Designing a nanobody against the exodeoxyribonuclease 7 small subunit

The site on the exodeoxyribonuclease 7 small subunit posed a problem of mixed chemistry. Its helices presented small and branched nonpolar side chains, bordered by glutamates and an arginine. A binder had to shield the greasy surface from water without crowding it or stranding a charge.

Target sequence: MEEGMTYEKAYKELEQITTEIENESITVDVLADKVRRASELVEFCREKLRSAELEINKITSQSDSQISAK

Starting nanobody: QVQLVESGGGLVQAGGSLRLSCAASGRTSDILLIGWFRQAPGKERESVAAIIIVIGKLHYADSVKGRFTISRDNSKNTVYLQMNSLKPEDTAVYYCAALVAGPDNPFDLSVYWGQGTQVTVSS

Modelled complex:
């Protein structure tokens, strides 16, 4: 995965790949390249969401404890 | 590591219908795309319809939109191509194909092909 990739950039690239697939009659080689890239971007997005979910769970648990103490 | 077995080809008159089946076995959980390609005499093999599992989308070539429908039975690992309103131009060998994530590097994709099934549409 290249440097500077963000969830927003990855999502935009996935949308572009989807459009390219829908609008072209294509060879298996071209389709395989697009699917490989889509798979990389999907995995990147999944890891970003997992990391964000874990961080939100920490903050929510801490906030619930502080709210209860208040 | 993935095996694909096609069935359902044959000879049909123009305007008729056929249903192709592709049974997938082996490492089916690693399939990122499964679908149909076709090759007519003297032409390059081209996409017809595919299920792009990794992004949850369907692909249809423009020439078959509205006439062909791809579907999947996950419990049987079988993919179907319902071909309606067949034309002589649809005559080709139809191949089931799968793009599969590699066991060592999931982004090093392998392509697996079925044996091909002949579809002939007479006028």
């Amino acid at each position: 995965m290249e440097e500077g990739m963000t969830y927003e950039k990855a999502y935009k690239e996935l949308e572009q790949i989807t459009t390219e697939i829908e609008n072209e009659s294509i060879t298996v080689d071209v389709l395989a390249d697009k699917v490989r890239r889509a798979s990389e971007l999907v995995e990147f997005c999944r890891e970003k969401l997992r990391s964000a979910e874990l961080e939100i769970n920490k903050i929510t648990s801490q906030s619930d404890s502080q709210i209860s103490a208040k | 590591q993935v095996q694909l077995v096609e069935s359902g080809g044959g000879l049909v008159q123009a305007g008729g219908s056929l249903r192709l089946s592709c049974a997938a076995s082996g490492r089916t959980s690693d399939i990122l795309l499964i679908g149909w390609f076709r090759q007519a005499p003297g032409k390059e093999r081209e996409s017809v319809a595919a299920i792009i599992i990794v992004i949850g989308k369907l692909h249809y070539a423009d020439s078959v939109k509205g006439r062909f429908t791809i579907s999947r039975d996950n419990s049987k690992n079988t993919v179907y191509l319902q071909m309606n309103s067949l034309k002589p131009e649809d005559t080709a060998v139809y191949y089931c194909a799968a793009l599969v994530a590699g066991p060592d590097n999931p982004f090093d994709l392998s392509v697996y092909w079925g044996q091909g099934t002949q579809v002939t549409v007479s006028s």

Every structure and binding outcome here came from a prediction model, and none was measured in an assay. Numbering runs sequentially along each chain, without antibody conventions. Each variant was built on the best design so far, the reference, and its changes were kept only if it became the new reference. All changes were in the binder.

At the start, binder L32, L33 and L99 gathered around target V35, and framework residues F37 and W113 covered target V28. CDR2 reached target T18, I21, S39 and V42, while CDR3 extended to target R36, E40 and E43.

1. P103S+V111W, both in CDR3, was expected to be a stronger binder and became the reference. V111 had only grazed target V28, whereas the broad tryptophan ring covered V28 and A32. Position 103 made no lasting contact as either residue, and a backbone hydrogen bond between binder S47 and target I26 was lost. Added nonpolar burial was a plausible cause, though the changes were not tested separately.

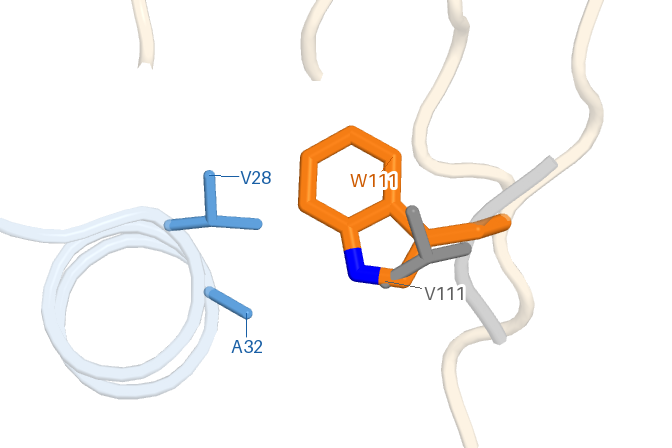
V111W beside target V28 and A32, with the old side chain gray, the new one orange and target residues blue. Here and below, any dashes link polar atoms that lie close in one sampled model; the discussion ignores those that don't recur across predictions.

2. L58M+L109Y was expected to be a much weaker binder. In CDR2, L58 had brushed target I21 and E22; in CDR3, L109 had rested against target V35 and R36. The model could not place the variant reliably. A rigid tyrosine may have fitted poorly where leucine sat, but the methionine could also have contributed.

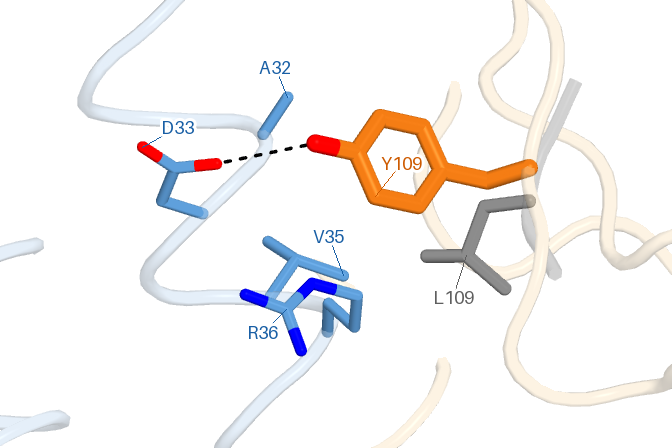
L109Y near target A32, D33, V35 and R36.

3. H59V, in CDR2, gave a much weaker expected binder. Histidine had hydrogen-bonded to the backbone of target I21 and lain against I21 and I26. Valine touched I21 and E22, but its side chain could form no such bond. Binder S47 also lost its remaining hydrogen bond to target I26. New contacts, from binder F107 to target R36 and binder W111 to target L31, apparently did not make up for these polar anchors.

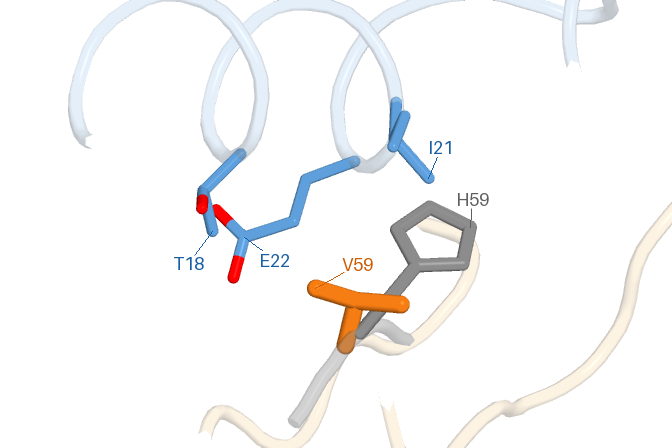
H59V with target T18, I21 and E22, the old binder laid onto the new pose.

4. With F107S in CDR3, a weaker binder was expected. The phenyl ring had spread over target S39, E40 and E43; serine offered only a backbone hydrogen bond to target R36. Binder L33 also left target V35, and binder S47 lost its bond to target I26. Leaving this end of the helix uncovered probably contributed.

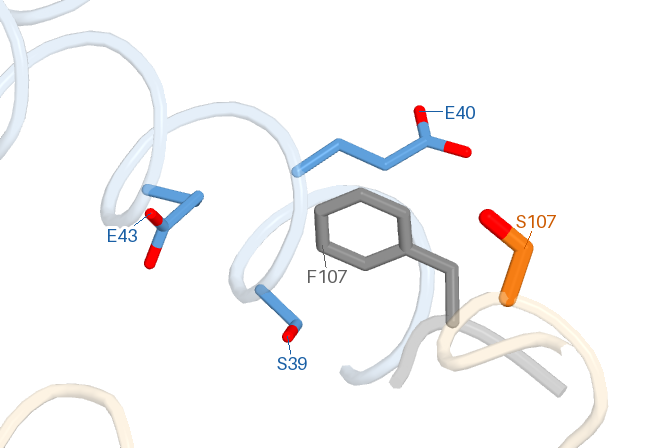
F107S beside target S39, E40 and E43.

5. L32F+L109F was expected to bind much more weakly. Both leucines, from CDR1 and CDR3, had pressed on target V35, and L109 also on R36. No dependable complex emerged. The side chains stayed nonpolar, so crowding around V35 was a reasonable guess.

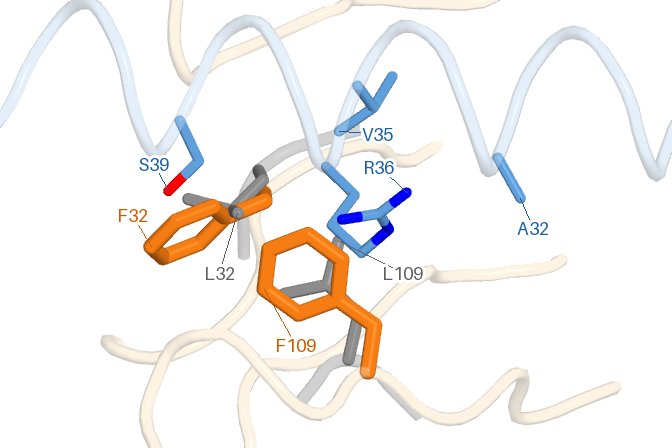
L32F and L109F around target A32, V35, R36 and S39.

6. For I52F+V54I+F107Y, the expectation was a much weaker binder. In CDR2, I52 had met target I21, and V54 had met target S39 and V42, near the surface under binder F107. Every change added bulk, possibly too much, but the modelled arrangement was too uncertain to single one out.

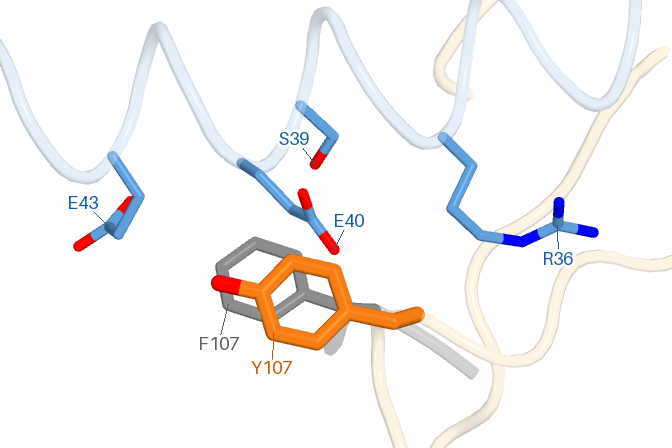
F107Y near target R36, S39, E40 and E43.

7. L99R+F107Y+L109I, all in CDR3, was expected to be a much weaker binder. L99 had covered target A32 and V35, a nonpolar patch where burying arginine would likely be costly. The added hydroxyl at 107 and altered branching at 109 could also have mattered, and there was no trustworthy structure to decide.

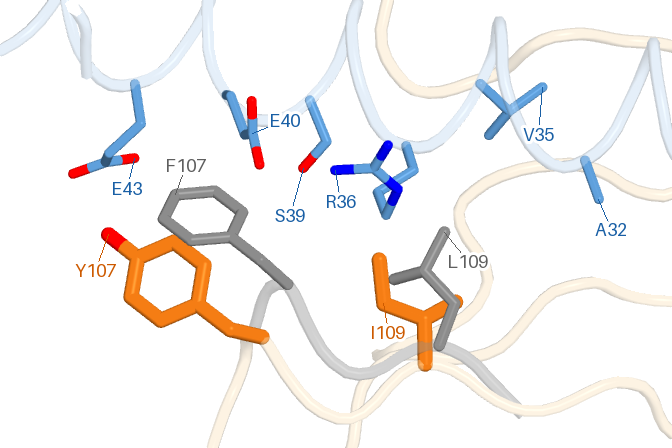
F107Y and L109I along target A32, V35, R36, S39, E40 and E43.

8. I52W+L58K yielded a much weaker expected binder. Tryptophan replaced a compact contact with target I21, and lysine replaced a leucine that skimmed I21 and E22. The variant found no convincing placement. As in variant 6, an aromatic ring at 52 may have been too large.

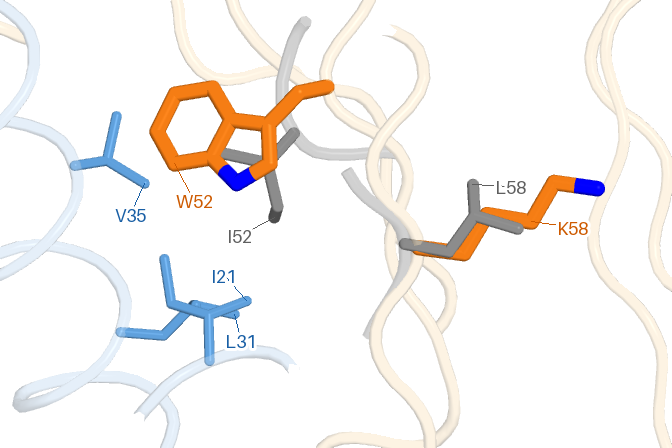
I52W and L58K with target I21, L31 and V35, the variant laid onto the earlier design's pose.

9. L32R, in CDR1, was expected to be a stronger binder and became the reference. Leucine had sat against target V35, while arginine only brushed V35 and S39; binder V54 gained contact with target A38. These contacts did not clearly explain the improvement, although a positive charge might have suited this acidic target.

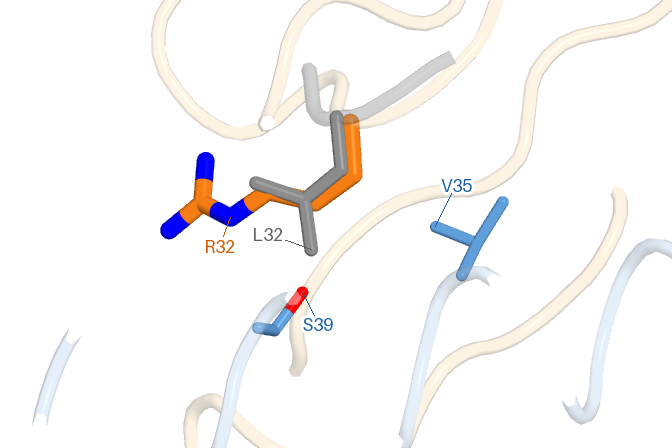
L32R beside target V35 and S39.

10. A weaker binder was expected from L58I+F107G. Position 58 remained marginal, with isoleucine just reaching target E22. Glycine gave up the ring's coverage of target S39, E40 and E43 for a faint touch on R36. As in variant 4, nothing took over that surface, which probably hurt.

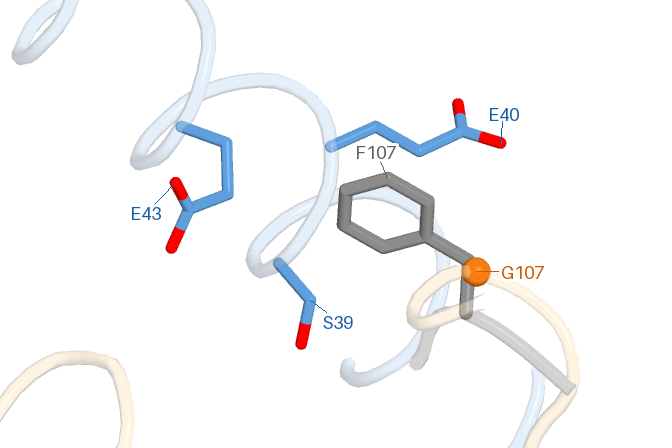
F107G with target S39, E40 and E43.

11. L99K+F107T was expected to be a much weaker binder, and its position on the target was unresolved. Lysine brought a charge to the residue that had covered target A32 and V35, while threonine removed the ring over S39, E40 and E43. Either could have been responsible.

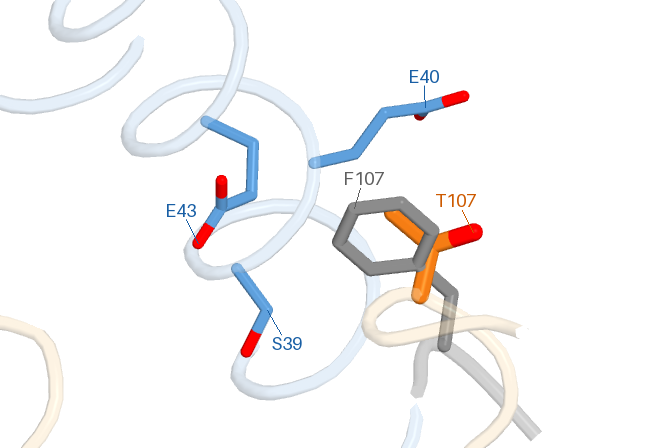
F107T near target S39, E40 and E43.

12. V54S+L109V also gave a much weaker expected binder. V54 had fitted against target A38 and S39, and L109 against V35 and R36. Both replacements were smaller, and serine was polar. Lost nonpolar contact was a likely cause, though no reliable complex was available to inspect.

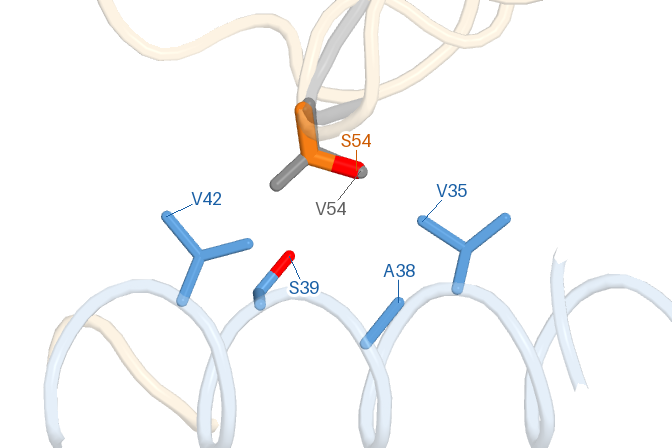
V54S among target V35, A38, S39 and V42.

13. With L99H+F107P, the design was expected to bind much more weakly and could not be placed with certainty. Histidine put polar atoms where leucine had covered target A32 and V35. Proline removed the phenyl ring at 107 and restricted the backbone, so the blame could not be divided.

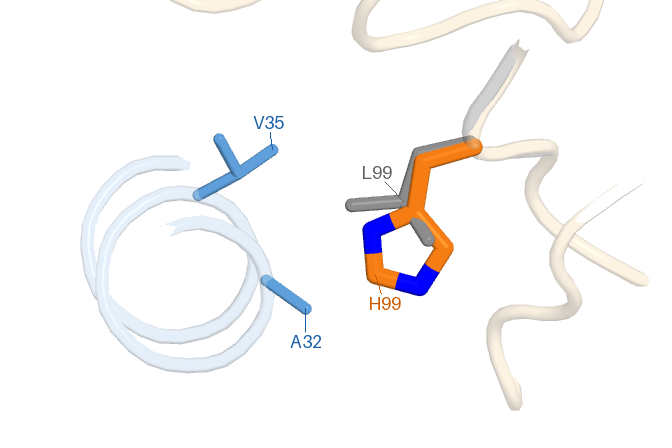
L99H with target A32 and V35, the variant laid onto the earlier design's pose.

14. L58I+G102S+F107G was expected to be a weaker binder. As in variant 10, I58 just reached target E22, and G107 traded S39, E40 and E43 for a light touch on R36. CDR3 position 102 had no persistent contact before or after. Binder I52 gained target V35, but adding the serine did not rescue the combination.

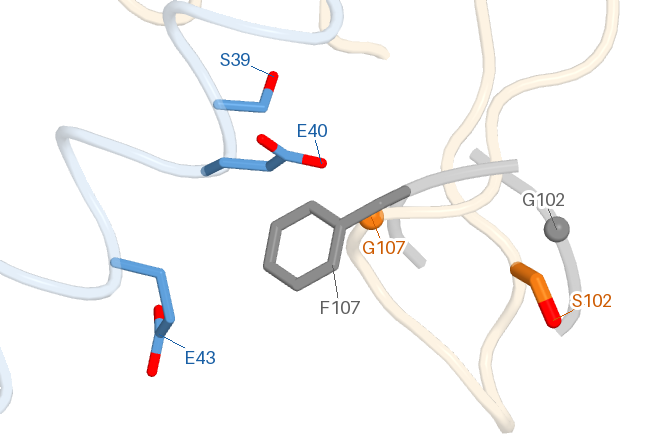
F107G and G102S with target S39, E40 and E43.

15. A101R+G102S+F107G, all in CDR3, was expected to be a stronger binder and became the reference. A101 had made no steady contact, whereas arginine lightly touched target E43; S102 stayed clear. G107 only skimmed target R36, S39 and E40, but binder P106 now lay against E40 and E43, and binder K57 reached target E22. Proline thus seemed to inherit part of the ring's role, perhaps helped by arginine's attraction to glutamate. This variant differed from variant 14 in both gaining R101 and keeping L58, so arginine could not take sole credit.

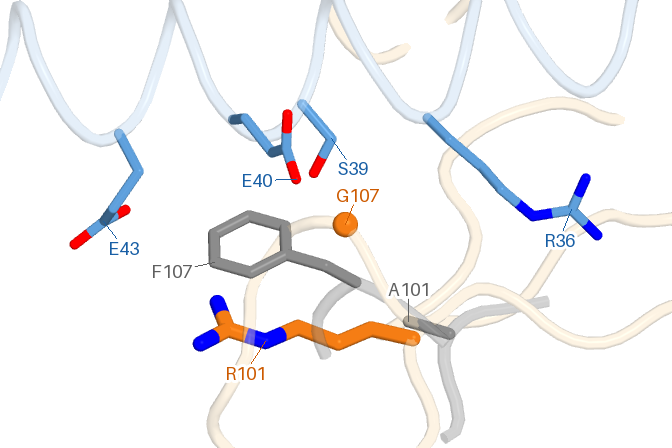
F107G and A101R beside target R36, S39, E40 and E43.

16. From V54S+L58T+G107S, a much weaker binder was expected, with no credible placement. V54 had covered target A38, S39 and V42, while L58 and G107 had made only glancing contacts. Serine at 54 was shared with variant 12, suggesting, without isolating, a need for a nonpolar side chain there.

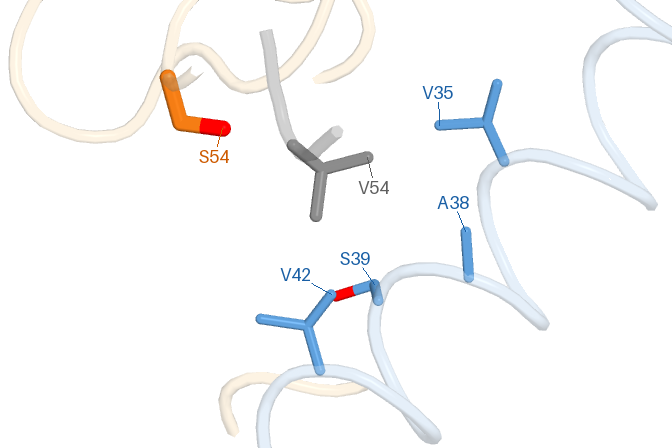
V54S with target V35, A38, S39 and V42, the variant laid onto the earlier design's pose.

17. I52D+W111Y was expected to be a much weaker binder. Aspartate put a charge where isoleucine had bridged target I21 and V35, and tyrosine offered a smaller ring to target V28 and A32. The complex was too uncertain to interpret, but stripping water from a carboxylate would plausibly have been expensive.

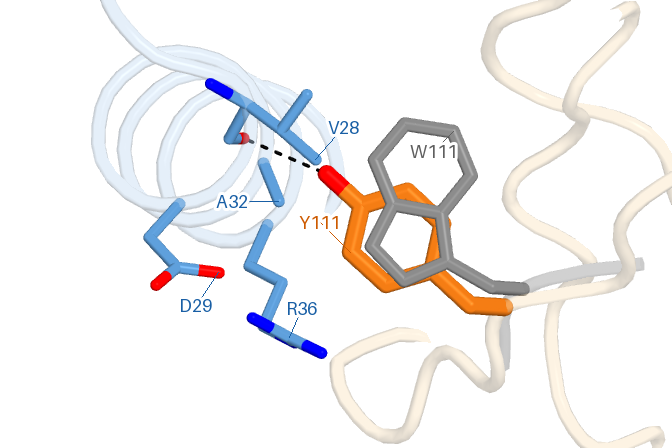
W111Y near target V28, D29, A32 and R36.

18. R32K was expected to be about as strong a binder as the reference, which was retained. Lysine brushed target V35, while arginine had brushed both V35 and S39. Either long, positive side chain seemed acceptable here.

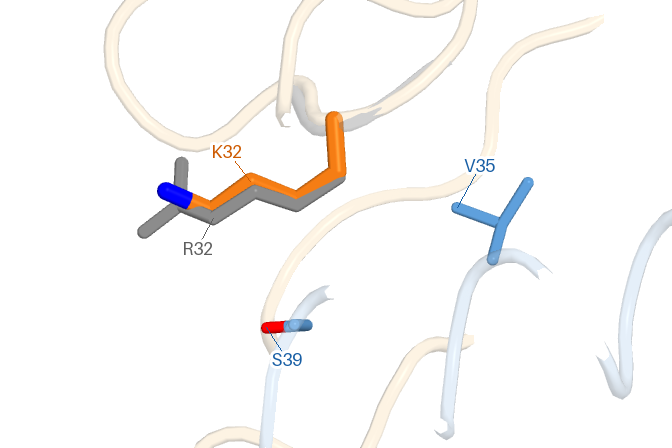
R32K beside target V35 and S39.

The best design was variant 15, carrying L32R+A101R+G102S+P103S+F107G+V111W. It was expected to be a much stronger binder than the start, and its interface was modelled with confidence.

Final nanobody: QVQLVESGGGLVQAGGSLRLSCAASGRTSDIRLIGWFRQAPGKERESVAAIIIVIGKLHYADSVKGRFTISRDNSKNTVYLQMNSLKPEDTAVYYCAALVRSSDNPGDLSWYWGQGTQVTVSS

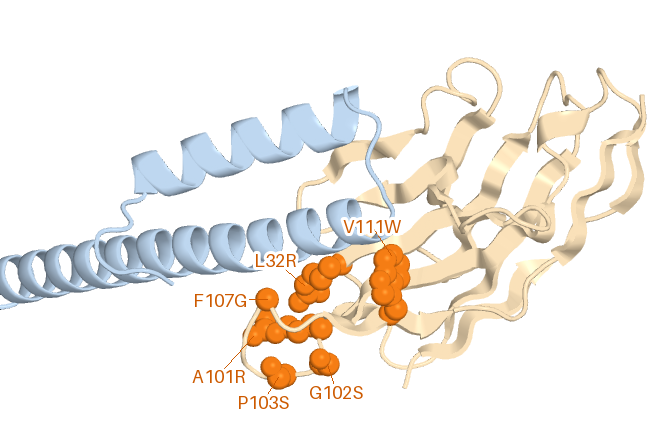
The final complex, with the target pale blue, the binder pale orange and side chains that differ from the start as orange spheres.

The predictions favored a closely fitted nonpolar center. Binder L33, I52, L99 and L109 surrounded target V35, V54 covered target A38, S39 and V42, and F37 and W111 shielded target V28. Polar anchors came from binder H59, bonded to the backbone of target I21, and from backbone hydrogen bonds joining binder P106 to target S39 and binder L109 to target R36. At the edges, the predictions favored arginine or lysine at binder position 32, and coverage of target E40 and E43, either by F107 or by P106 in the loop carrying R101, S102 and G107. They argued against losing the hydrogen bond from H59 or shrinking 107 with nothing to take its place. Less certainly, because these changes always came in combination, they disfavored aromatic rings at 52 or 109, polar or charged side chains at 52, 54 or 99, and replacing the leucine at 109 with a β-branched residue.